Interviewer: The only tyrosine at this site sits in a loop, amid a mostly helical surface. The target is a phage tail protein from Sphingomonadales, or possibly one domain of it: METPDPNQPQTDLQAQPEKAPVLEHVPLQEPIRRGTQVIASIDVRKPKAKELRGLTLQAIQQGEVNTMIALIPRITVPPLLPHEVEEMDPADLLSLGGAISGFFYTSADKEMLAKVLGQIEQETPNS

The starting design is a 64-residue minibinder: SERERVARRLAFLKKAQRRAATEAAFERIFRKPYPDASQAEVSRSFKIFQGHVAHQIRKAEGLL

How do they meet?

Designer: Every structure and binding effect we discuss is computed, not measured. The binder's first two helices lie against the target's M112 to T124. Its third runs past that tyrosine, Y105, toward the target's S95 and the strand holding E24 to P27. Each round mutates the parent, meaning the best design so far.

Interviewer: Does R58Q, in the third helix, bind more tightly or more loosely?

Designer: More tightly, by prediction, so it becomes the parent. Arginine has a salt bridge to the target's D92 and a hydrogen bond to its Q29. Glutamine hydrogen-bonds to both, adds a bond to the P27 backbone and rests against S95. A shorter amide that both donates and accepts seems to suit this polar corner.

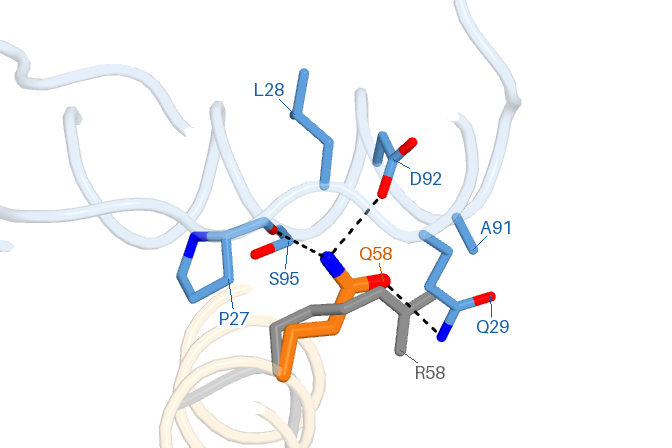
R58Q near the target's P27, Q29, D92 and S95, with the old side chain gray, the new one orange and target residues blue. Each close-up shows one of several predicted models, with close polar atoms joined by dashes; the text counts only contacts that most of the models share.

Interviewer: Would F12Y, in the first helix, tighten or loosen the grip?

Designer: Neither, the prediction says, so the parent stays. The ring gains a hydrogen bond to the target's L117 backbone but loses contact with I120, perhaps an even trade.

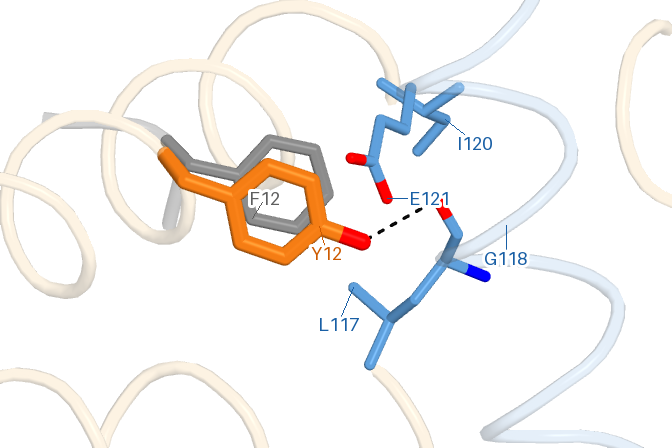
F12Y beside the target's L117, I120 and E121.

Interviewer: Does H52R+Q58E bind more tightly?

Designer: No, far less tightly in the model. Arginine keeps histidine's contact with the target's L113 and adds Y105, but glutamate loses all of glutamine's hydrogen bonds. It cannot donate to a backbone carbonyl and may be repelled by the target's D92, though either mutation could contribute.

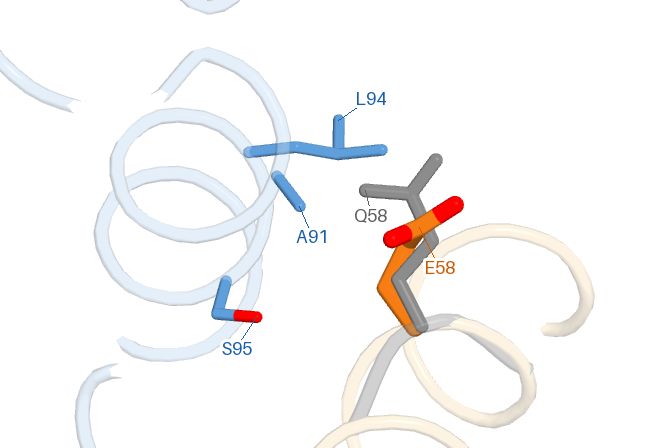
Q58E near the target's A91, L94 and S95, with the old binder laid onto the new pose.

Interviewer: Does H55R undermine what the parent does well?

Designer: Yes, predicted binding falls. Histidine hydrogen-bonds to the target's E24 and S95 while nestling against V26, G98 and A99. Arginine forms a salt bridge with E24 but gives up S95 and V26, and the binder's Q58 loses its backbone bond. The compact ring probably fits better.

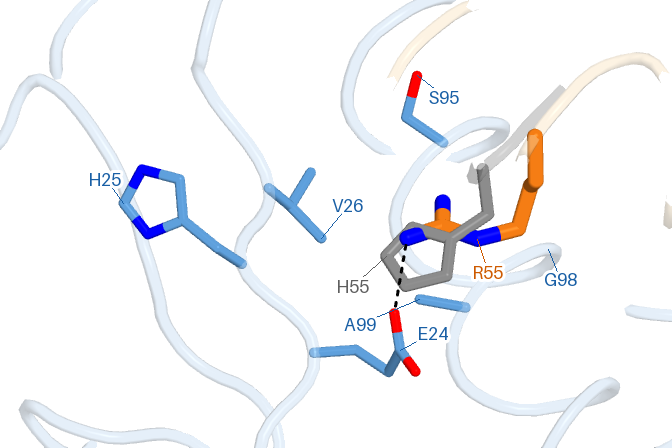
H55R among the target's E24, V26, S95, G98 and A99.

Interviewer: Does G51S+A54G weaken or strengthen the association?

Designer: It is expected to weaken it. Serine, like the glycine it replaces, only grazes the target. Removing alanine's methyl loses the target's L94, and the binder's Q58 drops its bonds to P27 and Q29. Glycine at 54 may also loosen the helix, but the two mutations aren't separated.

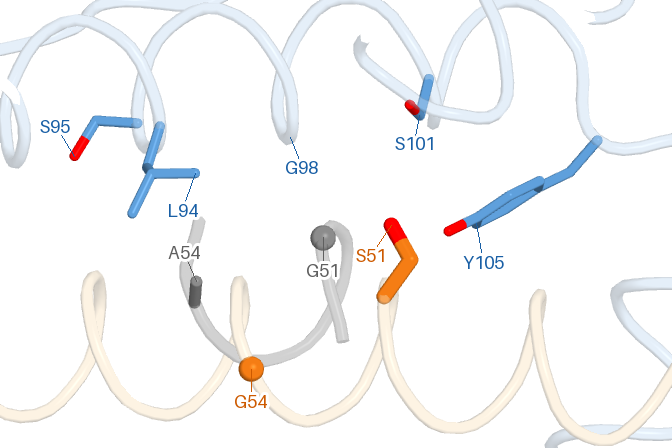
G51S+A54G near the target's L94, S95, S101 and Y105.

Interviewer: How does binding shift, if at all, with I29S+F49W?

Designer: No real shift is predicted. Serine, in the second helix, trades contact with the target's Q119 for a hydrogen bond to E123. Tryptophan covers the same nonpolar patch as phenylalanine: the target's L113, V116, L117 and I120.

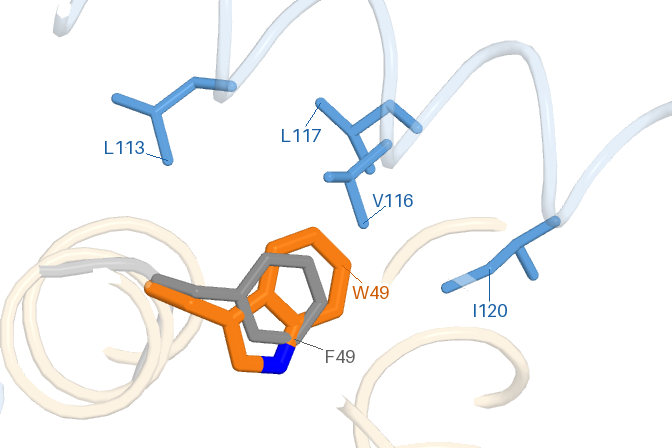
F49W against the target's L113, V116, L117 and I120.

Interviewer: Is A16S+F26Y tighter or looser?

Designer: Neither; it is modelled to bind about as well. Position 16 still touches the target's I120, and 26 its V116. Neither added hydroxyl finds a hydrogen-bond partner on the target.

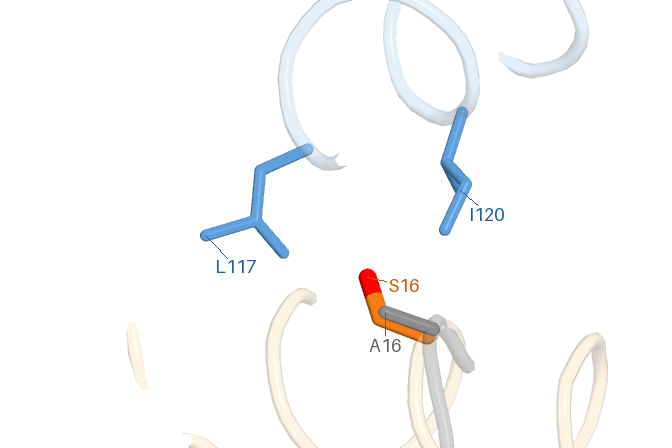
A16S beside the target's L117 and I120.

Interviewer: What would P33L+H52N do to the grip?

Designer: Tighten it, by prediction, and both mutations carry forward. Leucine, ending the second helix, keeps proline's contact with the target's K115 and reaches V116. Asparagine stays against L113 and adds a hydrogen bond to Y105. Either the extra nonpolar contact or the new bond could explain the gain.

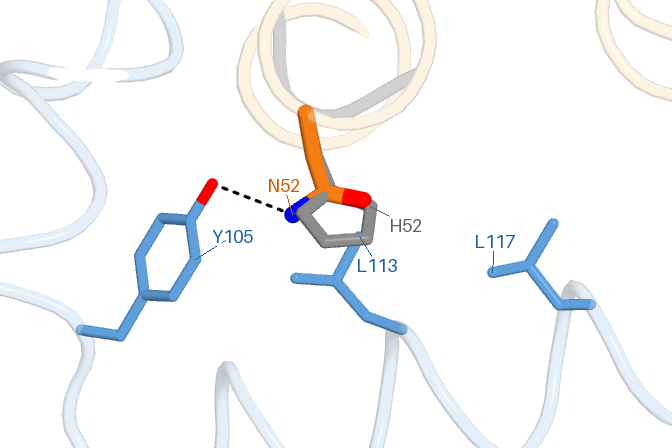
H52N near the target's Y105, L113 and L117.

Interviewer: Does H55Y+Q58R bind more tightly than this parent?

Designer: No, the computed binding is far weaker. Tyrosine keeps a hydrogen bond to the target's E24 but loses the one to S95 and the contact with V26. Arginine swaps glutamine's bonds for mere contact with A91. Both positions lose partners, so I can't divide the blame.

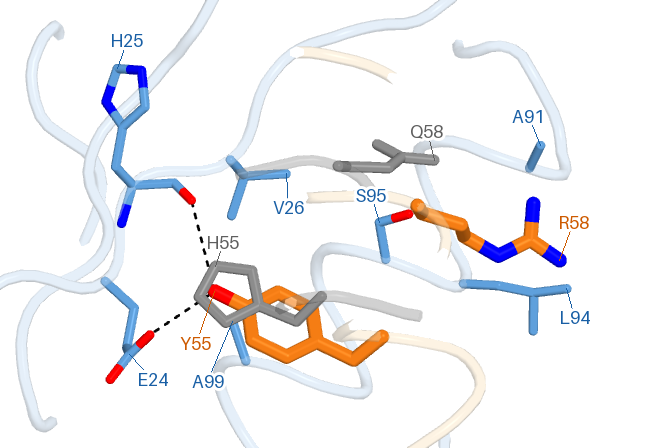
H55Y+Q58R near the target's E24, V26, A91 and S95.

Interviewer: Does A54Q undermine the parent?

Designer: No, it builds on it in the prediction and becomes the new parent. Alanine touches only the target's L94, while glutamine spans L94 and S95. That broader contact apparently outweighs the hydrogen bond the binder's Q58 loses to the target's Q29.

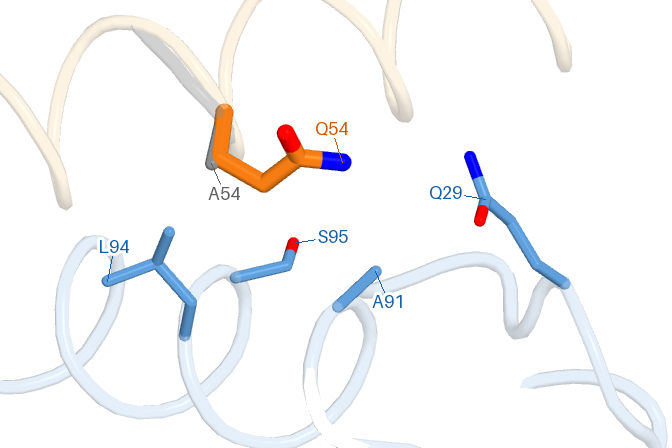
A54Q beside the target's Q29, L94 and S95.

Interviewer: Does R44H strengthen or weaken the association?

Designer: Neither, as modelled. Arginine's salt bridge to the target's D109 and hydrogen bond to Q61 give way to a histidine bond with Q62. That salt bridge appears replaceable.

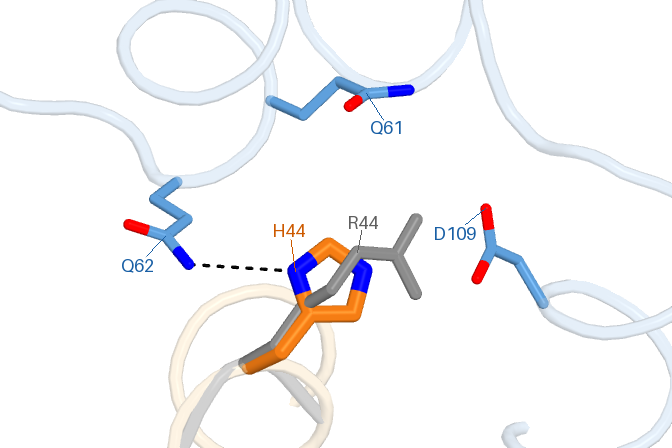
R44H near the target's Q61, Q62 and D109.

Interviewer: How does binding shift with Q58R alone?

Designer: Sharply downward, by prediction. Glutamine's bonds to the target's P27 and D92 vanish, and arginine touches only L94, without recovering the starting design's salt bridge. The binder's N52 also loses its bond to Y105. This single mutation suggests that position 58 helps seat the whole helix.

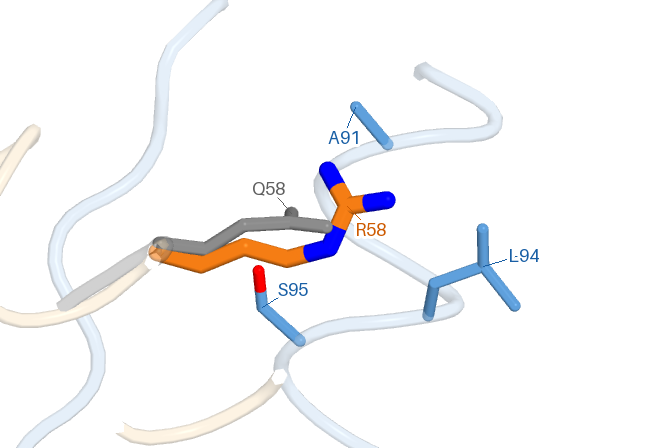
Q58R near the target's A91, L94 and S95, with the old binder laid onto the new pose.

Interviewer: Does K47L+Q58V bind more tightly or more loosely?

Designer: Much more loosely, the model says. Leucine keeps lysine's contact with the target's Q62. Valine touches P27 and S95, but its side chain cannot hydrogen-bond. That is the likelier cause, although the pair doesn't isolate it.

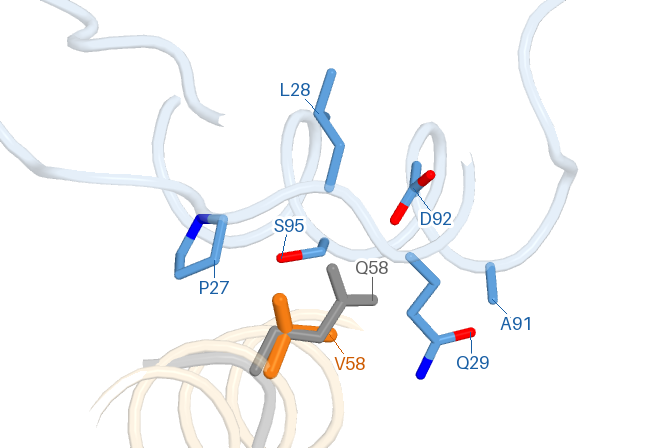
Q58V among the target's P27, Q29, D92 and S95.

Interviewer: Would F49Q tighten or loosen the grip?

Designer: Likely neither, going by the prediction. Glutamine keeps the target's L113 but loses V116, L117 and I120. The contacts don't explain why shedding so much nonpolar packing costs so little.

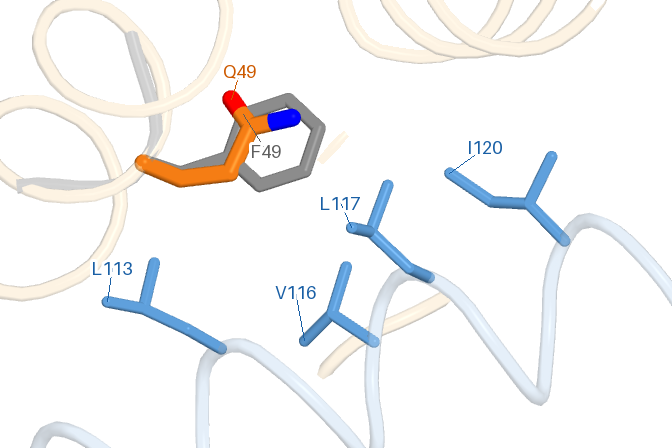
F49Q facing the target's L113, V116, L117 and I120.

Interviewer: Is I48S+Q54V any tighter?

Designer: No, it is predicted to be far looser. Valine preserves contact with the target's L94 and S95, whereas serine hardly reaches Y105, M112 and L113, which isoleucine lies against. I suspect that lost nonpolar bulk, but valine, a poor helix former, may contribute.

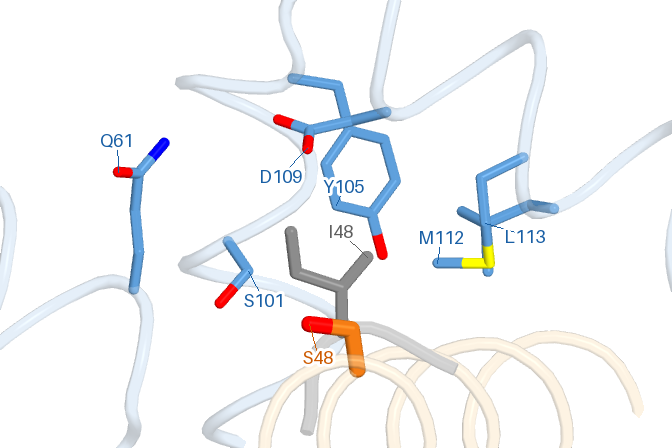
I48S near the target's Y105, M112 and L113.

Interviewer: Does K15E undermine the parent's hold?

Designer: No, it keeps pace in the model, and the parent stays. Lysine touches the target's T124, while glutamate makes no lasting contact. This edge of the interface seems to matter little.

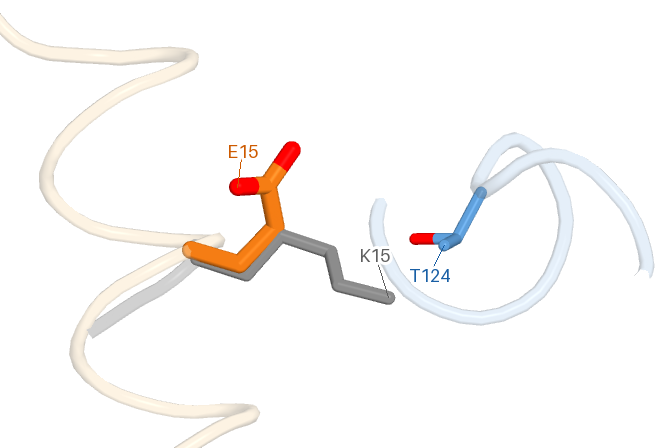
K15E near the target's T124.

Interviewer: Does Q58Y+G62F weaken or strengthen the association?

Designer: It weakens it greatly, by prediction. Phenylalanine settles against the target's P27, which glycine only brushed, but tyrosine keeps just S95 and loses glutamine's hydrogen bonds. The binder's N52 also loses its bond to Y105. The two rings may crowd this corner.

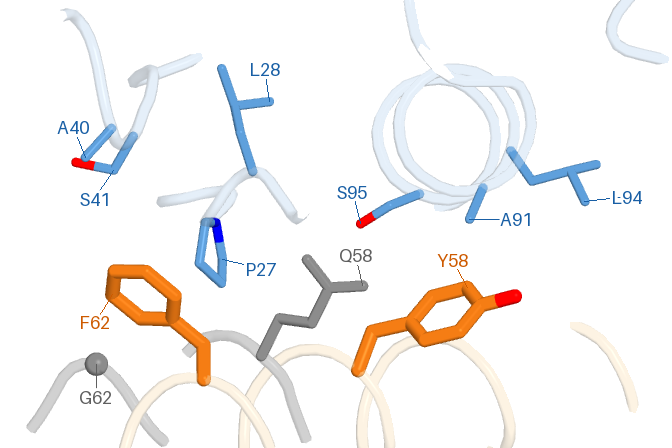
Q58Y+G62F near the target's P27, L94 and S95.

Interviewer: Which design comes out best overall?

Designer: The one carrying P33L+H52N+A54Q+R58Q. It is predicted to bind far better than the start, with a confidently modelled interface: SERERVARRLAFLKKAQRRAATEAAFERIFRKLYPDASQAEVSRSFKIFQGNVQHQIQKAEGLL

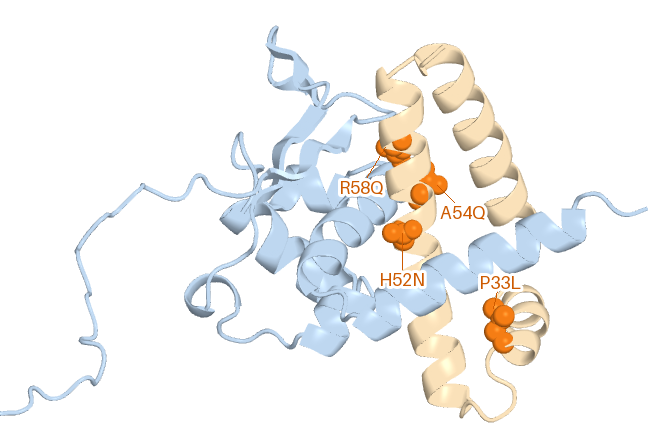
The whole final complex, with the target pale blue, the binder pale orange and side chains that differ from the start as orange spheres.

Interviewer: So what does this target want from a binder?

Designer: The predictions put most weight on the binder's third helix. They favor glutamine at 58, bonding to the target's P27 backbone and D92, histidine at 55 between E24 and S95, and glutamine at 54 across L94 and S95. Nonpolar bulk at 48, against Y105, M112 and L113, probably matters too. Leucine at 33, reaching V116, and asparagine at 52, bonding to Y105, are favored as a pair.

Binder positions 12, 15, 16, 26, 29, 44 and 49 tolerate the mutations tried, without predicted gain. The predictions argue against bulkier residues at 55, shrinking 48 or 54 and, above all, replacing glutamine at 58. Even beside the target's acidic E24 and D92, they favor well-placed hydrogen bonds over arginine's charge.